# Side-chain changes in an antibody Fv against a Pseudomonas immunoglobulin-like domain

The site posed a mixed chemical problem: a binder had to cover hydrophobic side chains on the target's strands while accommodating nearby lysines, acidic residues and exposed backbone groups. The target was an immunoglobulin-like domain-containing protein from an unclassified Pseudomonas, possibly a single domain of it. All structures and outcomes here were computed predictions, untested by experiment.

Target sequence: MAKLTATETVSEGGQITYTVTLTNKDGLPINSHSALTLTLSDCKTVITVPANGTTGSVTVTAPDNVYSGANAPVEQSLKYVSGADAWKFEQLTLDETKVSTEVTDEPG

Starting Fv: VH: QVQLQQPGAELVRPGASVKLSCKASGYTFTDSVINWFKQRPDQGLEWIGRIQPGNGNTHYNQKFKDKAILTVDRSSSTAYMQLSSLTSEDSAVYYCTRLNLAEPDPYPNAYWGQGTSVTVSS VL: DVVMTQTPLSLPVSLGDQASISCRSSQTLLNLYGTNLLHWYLQKPGQSPKLLIYKGSNRASGVPDRFSGSGSGTDFTLKISRVEAEDLGVYFCSQDMDLSDTFGGGTKLEIK

A model of the two together, with the target as the first chain:
Amino acid sequence: MAKLTATETVSEGGQITYTVTLTNKDGLPINSHSALTLTLSDCKTVITVPANGTTGSVTVTAPDNVYSGANAPVEQSLKYVSGADAWKFEQLTLDETKVSTEVTDEPG
Amino acid sequence: QVQLQQPGAELVRPGASVKLSCKASGYTFTDSVINWFKQRPDQGLEWIGRIQPGNGNTHYNQKFKDKAILTVDRSSSTAYMQLSSLTSEDSAVYYCTRLNLAEPDPYPNAYWGQGTSVTVSS
Amino acid sequence: DVVMTQTPLSLPVSLGDQASISCRSSQTLLNLYGTNLLHWYLQKPGQSPKLLIYKGSNRASGVPDRFSGSGSGTDFTLKISRVEAEDLGVYFCSQDMDLSDTFGGGTKLEIK
């Protein structure tokens, strides 16, 4: 199973870190696999988990809405996976639960 | 070039199941996502779900989770959708589409099959 | 789920008129990179849908420049500057910002 986590809170223009963790059904790490690429629901942000790695991460810049009203939270979920040759004999499971990052005006 | 071949029509009885095929050619089948859509007469398109042929990953519209099963046969480059417990509400045209994950900035549903017209009639 | 609402449902026009079709989403379709994940399709009678505009405003290969897409976030417009007889059919907007691919209800372009 692949599960996504994200930075909970960030200021405008700050960095959001997205992390994917690979576990088996017992919650133990999976560390025997080919490299995986996970595409997020924005269809552009990708996370690479290296071959035999248990985690992968990427950072992106939070929106800067200096002329807008209240900042909307940034939501993402896992959408596609590629590079999964080691997974061809069984369905790869993605935890598609949305993660949310609150975007604040501070520290400006 | 890229082709998604679907049978033109299926006539089935209420309560039966049907397995619709979508044969891909002209591209690497395992580098793609196959989406499925339902279109009833005078209605819009409903997304049923998707499958990644390279790893078998699926995602279903909750409305169709108990109706449709998506599978692939990688050796024949064919995607399948099985529809179960058919009723008159399942009479529609069903399309398969392709998204190419190998492209750096992909967009969905650029290529469409011709559609299979399913008629559920006693 | 993202709900896509198209207006009008039917659009009768004369040849040479400008046509304008609206699409509204229940959630923003603007991703972190400033790209709108909103696409337009034309379905001619008896045919499969064909991509016209992808990512808000980009014309697909072979699409005439009389078709243009505009808008951002939740409100989008498809314009046809001079309607031709071959433009008949049903126009759909769609989104892929979320885990599902959802389509608007369609707009039927009819020649008077």

Binder residues are marked HC (heavy chain) or LC (light chain) and numbered sequentially along each chain; unmarked residues belong to the target. Each variant was made from, and compared with, the best design so far, called the reference.

## HC Arg50→Lys, HC Leu99→Met and HC Asp105→Asn

This variant was predicted to bind far worse than the starting design and had no reliable pose. HC Arg50 in CDR-H2 had lain against Lys79 and Tyr80 and formed a salt bridge with Glu96. In CDR-H3, HC Leu99 had met Tyr80, while HC Asp105 only grazed Lys44. Lysine kept the charge but lacked arginine's flat guanidinium group, a possible cost.

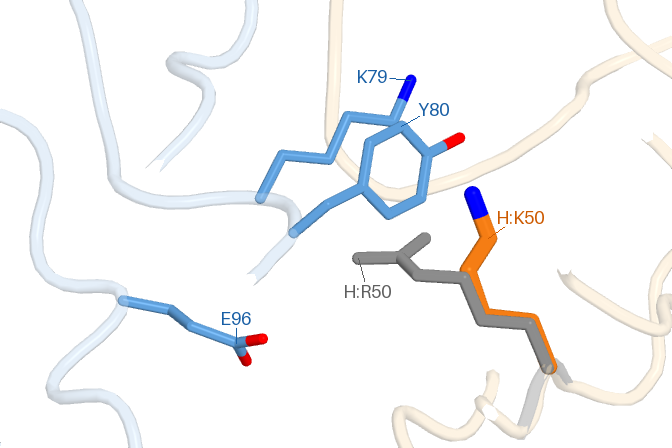
HC Arg50→Lys, overlaid on the reference pose near Lys79, Tyr80 and Glu96, with the old side chain gray, the new one orange and target residues blue. These views use one predicted model apiece and draw its polar contacts as dashes; some don't hold up in repeat predictions, and the text doesn't count them.

## HC Val33→Pro, HC Asn55→Ala and LC Asp96→His

A large loss was predicted, with no dependable placement of the Fv. HC Val33 in CDR-H1 had contacted Tyr80, HC Asn55 in CDR-H2 had hydrogen-bonded to the Val81 backbone, and the backbone of LC Asp96 in CDR-L3 had bonded to Lys79. Proline may have distorted its loop, and histidine removed a negative charge near a lysine.

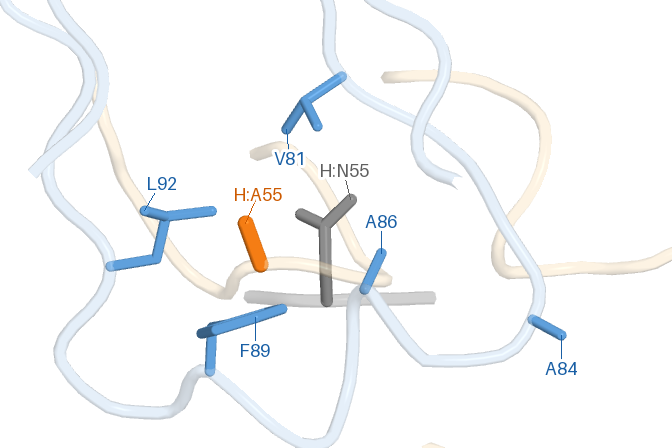
HC Asn55→Ala, with Val81, Ala86 and Leu92.

## HC His59→Tyr, LC Leu32→Gly and LC Leu37→Phe

The modelled interface deteriorated sharply, leaving its geometry uncertain. HC His59 in CDR-H2 had hydrogen-bonded to Glu96. In CDR-L1, LC Leu32 had covered Val60, Pro63 and Val74, and LC Leu37 had rested on Asp42 and Cys43. Glycine left no side chain for that hydrophobic patch, though either new ring might also have fitted poorly.

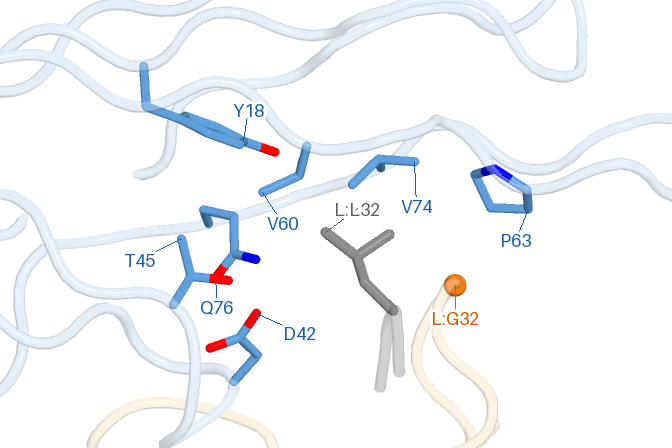
LC Leu32→Gly, overlaid on the reference pose near Val60, Pro63 and Val74.

## LC Leu32→Ile and LC Asp98→Gly

This pair was predicted to bind better and became the reference. LC Ile32 covered the same hydrophobic patch as leucine. In CDR-L3, LC Gly98 kept the backbone hydrogen bond to Lys79 and added a backbone-to-backbone bond with Ser41. Glycine's flexibility may have allowed this approach, but neither change was tested alone.

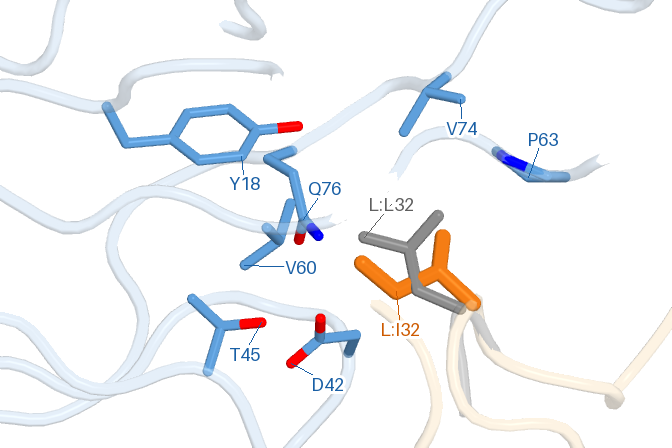
LC Leu32→Ile, with Val60, Pro63 and Val74.

## HC Leu101→Glu, LC Gly98→Ser and LC Leu99→His

These changes were computed to be highly unfavorable, and no convincing pose emerged. HC Leu101 in CDR-H3 had contacted Tyr80 and Ser82, and LC Leu99 in CDR-L3 had lain along Ser77, Lys79 and Glu96. Polar replacements probably suited this packing less well, and serine may have disturbed the bond between LC Gly98 and Ser41.

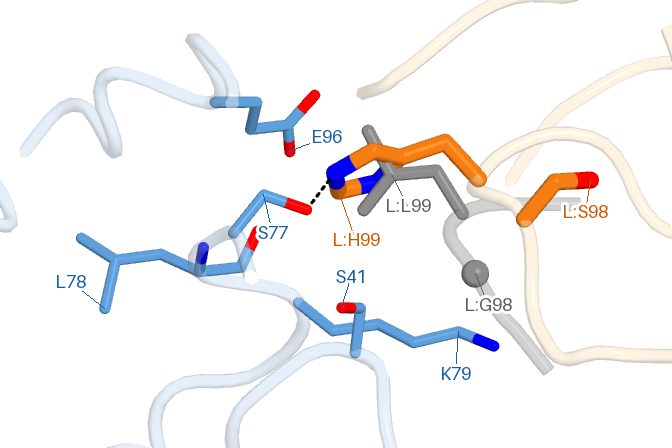
LC Leu99→His and LC Gly98→Ser, with Ser41, Ser77, Lys79 and Glu96.

## LC Tyr33→Met and LC Gly98→Trp

The prediction was a large loss. In CDR-L1, LC Met33 still met Lys44 but gave up tyrosine's packing and hydrogen bond with Thr45. LC Trp98 reached Glu75 and kept the Lys79 bond while losing the one to Ser41. A new salt bridge between LC Asp101 and Lys79 evidently did not compensate.

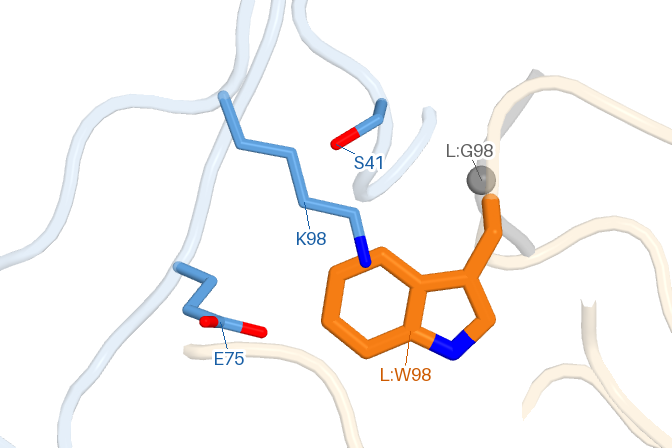
LC Gly98→Trp, with Ser41 and Glu75.

## HC Asn55→His and LC Tyr33→Arg

Predicted binding was essentially unchanged, and the reference stayed. HC His55 exchanged the hydrogen bond to the Val81 backbone for packing against Val81 and Ala86. LC Arg33 retained both the Lys44 contact and the Thr45 hydrogen bond, and LC Ile32 additionally touched Asp42. A long hydrogen-bond donor could apparently stand in for the tyrosine.

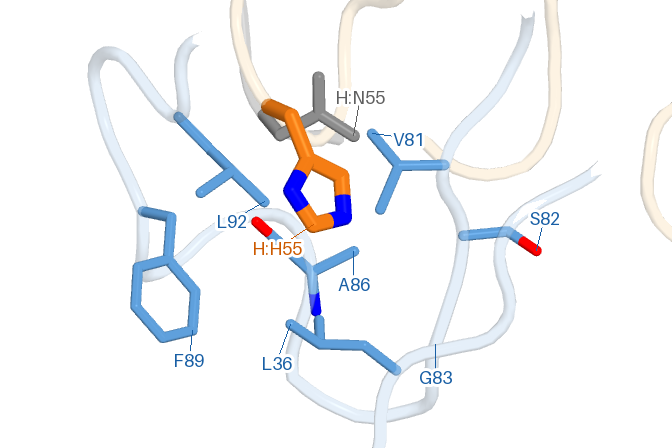
HC Asn55→His, with Val81 and Ala86.

## HC Gly56→Tyr, LC Tyr33→Thr and LC Leu37→Trp

This combination was expected to hurt greatly and yielded no trustworthy pose. HC Gly56 in CDR-H2 had made no consistent contact, so tyrosine there may have acted through loop shape. Threonine was probably too short to span Lys44 and Thr45 as LC Tyr33 had, and tryptophan may have crowded Cys43, where LC Leu37 had rested.

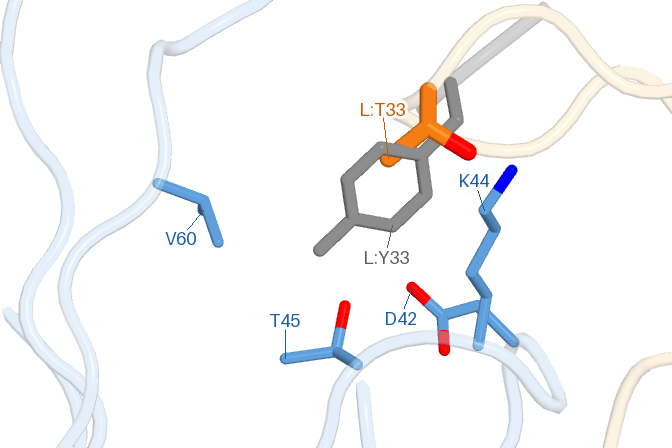
LC Tyr33→Thr, with Lys44 and Thr45.

## HC Thr58→Asp and LC Thr28→Lys

The modelled interface was about as good as before, and neither change was kept. In CDR-H2, HC Asp58 brushed Glu96, where threonine had made no lasting contact. In CDR-L1, LC Lys28 grazed Ser68 instead of Tyr67. Both positions seemed too peripheral for the new charges to matter.

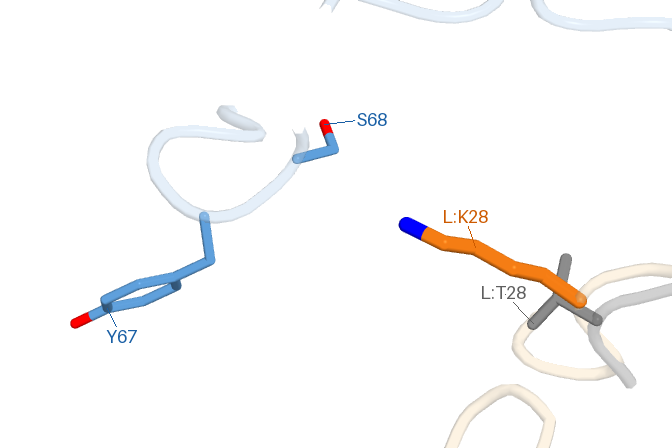
LC Thr28→Lys, with Tyr67 and Ser68.

## HC Gln52→Phe and HC Gly54→Asp

These CDR-H2 changes were predicted to bind far worse. HC Phe52 lay against Tyr80 and Val81 but could not reproduce glutamine's hydrogen bond to the Val81 backbone, and HC Val33 lost Tyr80. HC Asp54 bonded to the Gly83 backbone, whereas glycine had skimmed Trp87 and Lys88. LC Asp101 also paired with Lys79, but the disruption around Tyr80 apparently outweighed these additions.

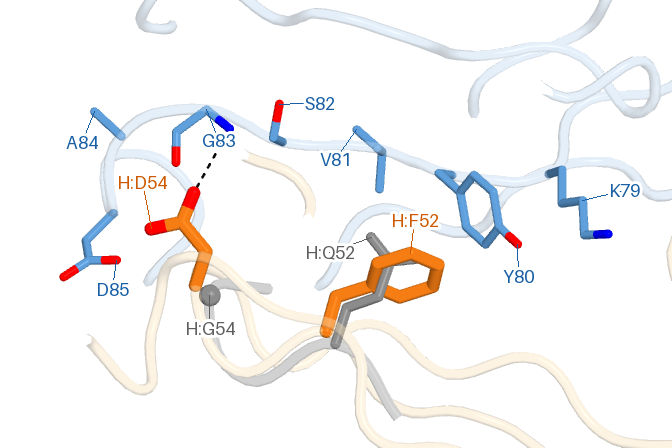
HC Gln52→Phe and HC Gly54→Asp, with Tyr80, Val81 and Gly83.

## HC Arg50→Gly, LC Thr28→Ser and LC Gly98→Ala

A steep predicted loss followed, with no well-defined complex. Glycine removed the HC Arg50 side chain that had covered Lys79 and Tyr80, and alanine may have hindered the approach of LC Gly98 to Ser41. LC Thr28 had scarcely reached Tyr67, making its replacement a less likely cause.

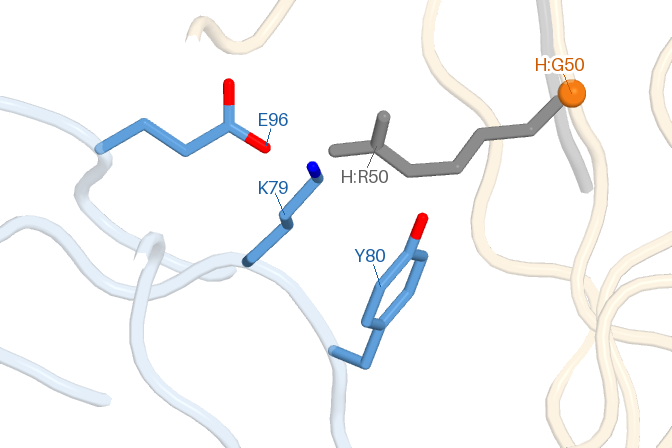
HC Arg50→Gly, overlaid on the reference pose near Lys79, Tyr80 and Glu96.

## HC Gln52→Phe and LC Ile32→Phe

The two phenylalanines were computed to be strongly unfavorable. HC Phe52 met Val81, Ser82 and Ala86, losing glutamine's Tyr80 contact and Val81 hydrogen bond, while HC Asn57 gained contact with Val81. LC Phe32 kept the hydrophobic patch and added Asp42. Both variants containing HC Phe52 fared badly, suggesting that extra packing could not replace the hydrogen bond, although each carried a second change.

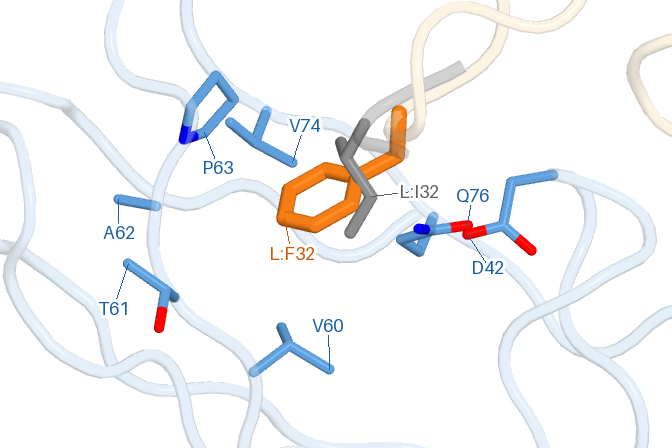
LC Ile32→Phe, with Asp42, Val60, Pro63 and Val74.

## HC Asn55→Gln, LC Thr35→Glu and LC Met97→Phe

The modelled interface improved, and all three changes entered the reference. In CDR-L1, LC Glu35 formed a salt bridge with Lys44, where threonine had lacked a stable contact. In CDR-L3, LC Phe97 lay across Ser41 and Asp42, whereas methionine had only brushed Ser41. HC Gln55 packed against Val81 instead of bonding to its backbone. Charge pairing and broader coverage were both plausible sources of the gain.

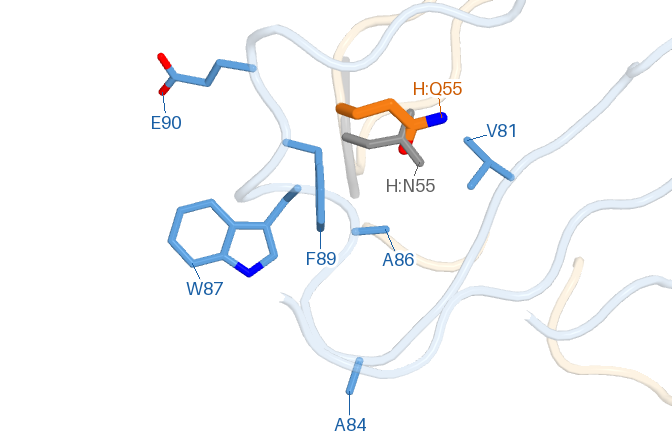
HC Asn55→Gln, with Val81, Ala86 and Trp87.

## HC Asp31→Asn, HC Gly54→Pro and LC Gly98→Thr

This variant was predicted to bind worse. In CDR-H1, HC Asn31 turned a glancing Gly83 contact into a hydrogen bond to its backbone and also met Ser82. However, HC Pro54, lacking an amide hydrogen, merely rested on Trp87, where the reference glycine had made a backbone-to-backbone bond. LC Thr98 kept Lys79 but lost the Ser41 bond, while LC Phe97 lost Ser41 and LC Leu99 lost Ser77. Both glycines appeared to support close backbone approaches.

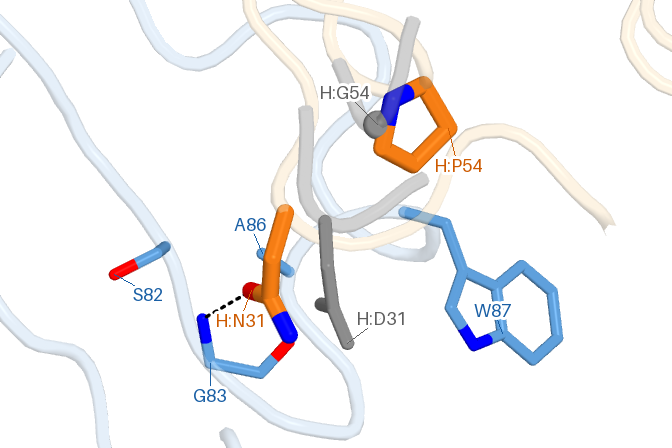
HC Gly54→Pro and HC Asp31→Asn, with Ser82, Gly83 and Trp87.

## LC Tyr33→Ser and LC Phe97→Tyr

The pair was expected to hurt binding. LC Ser33 kept Lys44 but lost Thr45, probably for lack of reach, and LC Tyr97 kept Asp42 but lost Ser41. Elsewhere, HC Gln55 gained Ala86 and a bond to the Val81 backbone, and LC Asn31 packed against Asp42. LC Ile32, LC Leu37 and HC Leu101 lost Val74, Asp42 and Ser82, respectively, suggesting a wider shift in fit.

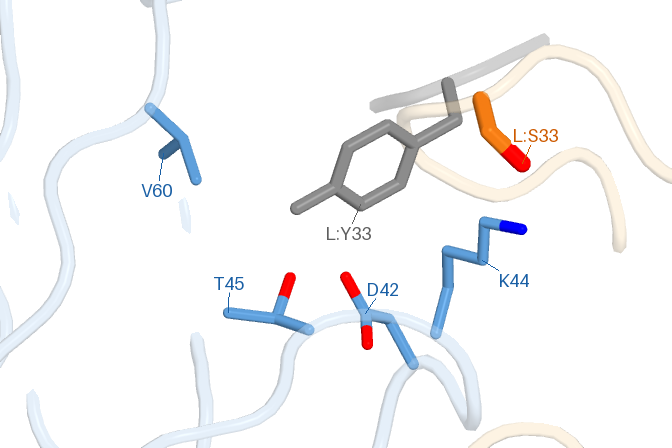
LC Tyr33→Ser, with Lys44 and Thr45.

## HC Leu101→Arg, LC Asn31→Arg and LC Asp96→Leu

The computed loss was large, and the pose was unresolved. HC Leu101 had covered Tyr80 and Ser82, LC Asn31 in CDR-L1 had hydrogen-bonded to the Asp42 backbone, and the LC Asp96 backbone had bonded to Lys79. Adding two arginines and removing an aspartate may have repelled Lys44 and Lys79, besides disturbing the packing.

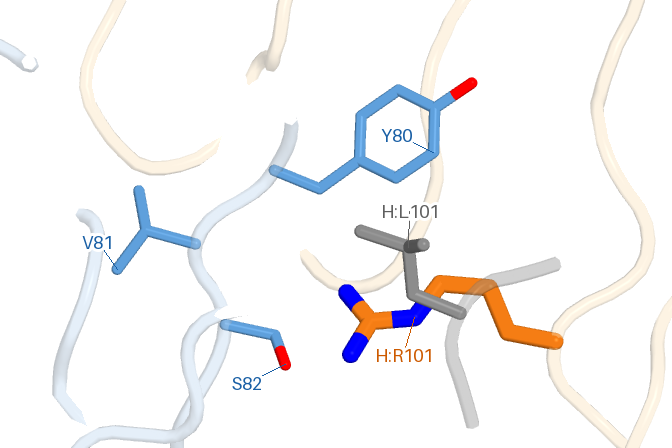
HC Leu101→Arg, overlaid on the reference pose near Tyr80, Val81 and Ser82.

## HC Val33→Phe, HC Gly54→Arg and LC Asn31→Asp

The modelled interface deteriorated severely. HC Phe33 still met Tyr80, but HC Arg54 lost the Trp87 bond, and LC Asp31, lacking asparagine's side-chain donor, lost the bond to Asp42. HC Gln52 lost Tyr80, HC Leu101 lost Ser82, and HC Gln55 moved from Val81 to Ala86. LC Lys55 also came near the like-charged Lys44. The damage could not be assigned to one change.

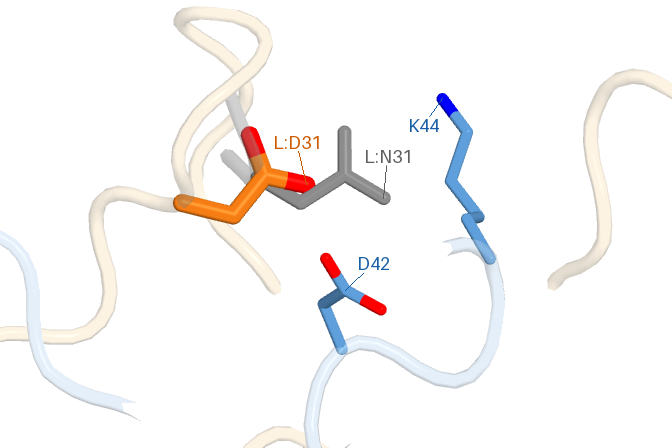
LC Asn31→Asp, with Asp42 and Lys44.

## The best design and what the predictions favored

The best design carried HC Asn55→Gln, LC Leu32→Ile, LC Thr35→Glu, LC Met97→Phe and LC Asp98→Gly. It was predicted to bind far better than the starting Fv, with moderate confidence in its modelled interface.

Best Fv: VH: QVQLQQPGAELVRPGASVKLSCKASGYTFTDSVINWFKQRPDQGLEWIGRIQPGQGNTHYNQKFKDKAILTVDRSSSTAYMQLSSLTSEDSAVYYCTRLNLAEPDPYPNAYWGQGTSVTVSS VL: DVVMTQTPLSLPVSLGDQASISCRSSQTLLNIYGENLLHWYLQKPGQSPKLLIYKGSNRASGVPDRFSGSGSGTDFTLKISRVEAEDLGVYFCSQDFGLSDTFGGGTKLEIK

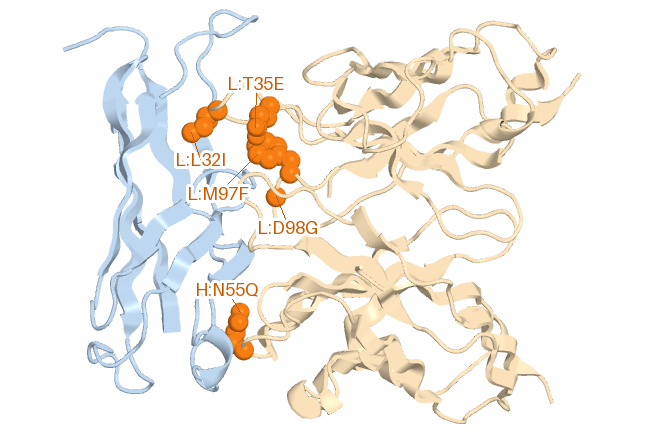
The whole final complex, with the target pale blue, the binder pale orange and side chains that differ from the start as orange spheres.

On the heavy chain, the predictions favored surrounding Tyr80 with aliphatic HC Val33, HC Leu99 and HC Leu101, together with HC Arg50 and HC Gln52. Polar partners completed this side: HC Arg50 and HC His59 for Glu96, and HC Gln52 for the Val81 backbone.

On the light chain, they favored a branched hydrophobic residue at LC 32 over Val60, Pro63 and Val74, and a long donor at LC 33 for Thr45. The best design also placed an acid at LC 35 beside Lys44, phenylalanine at LC 97 over Ser41 and Asp42, an amide at LC 31 for the Asp42 backbone, and leucines at LC 37 and LC 99 against Cys43 and Lys79. Glycines at HC 54 and LC 98 bonded backbone to backbone with Trp87 and Ser41.

Because changes were always combined, single-position preferences remained inferences. The predictions argued against replacing those glycines or HC Arg50, putting charge at HC 101 or phenylalanine at HC 52, and using short or nonpolar side chains at LC 33.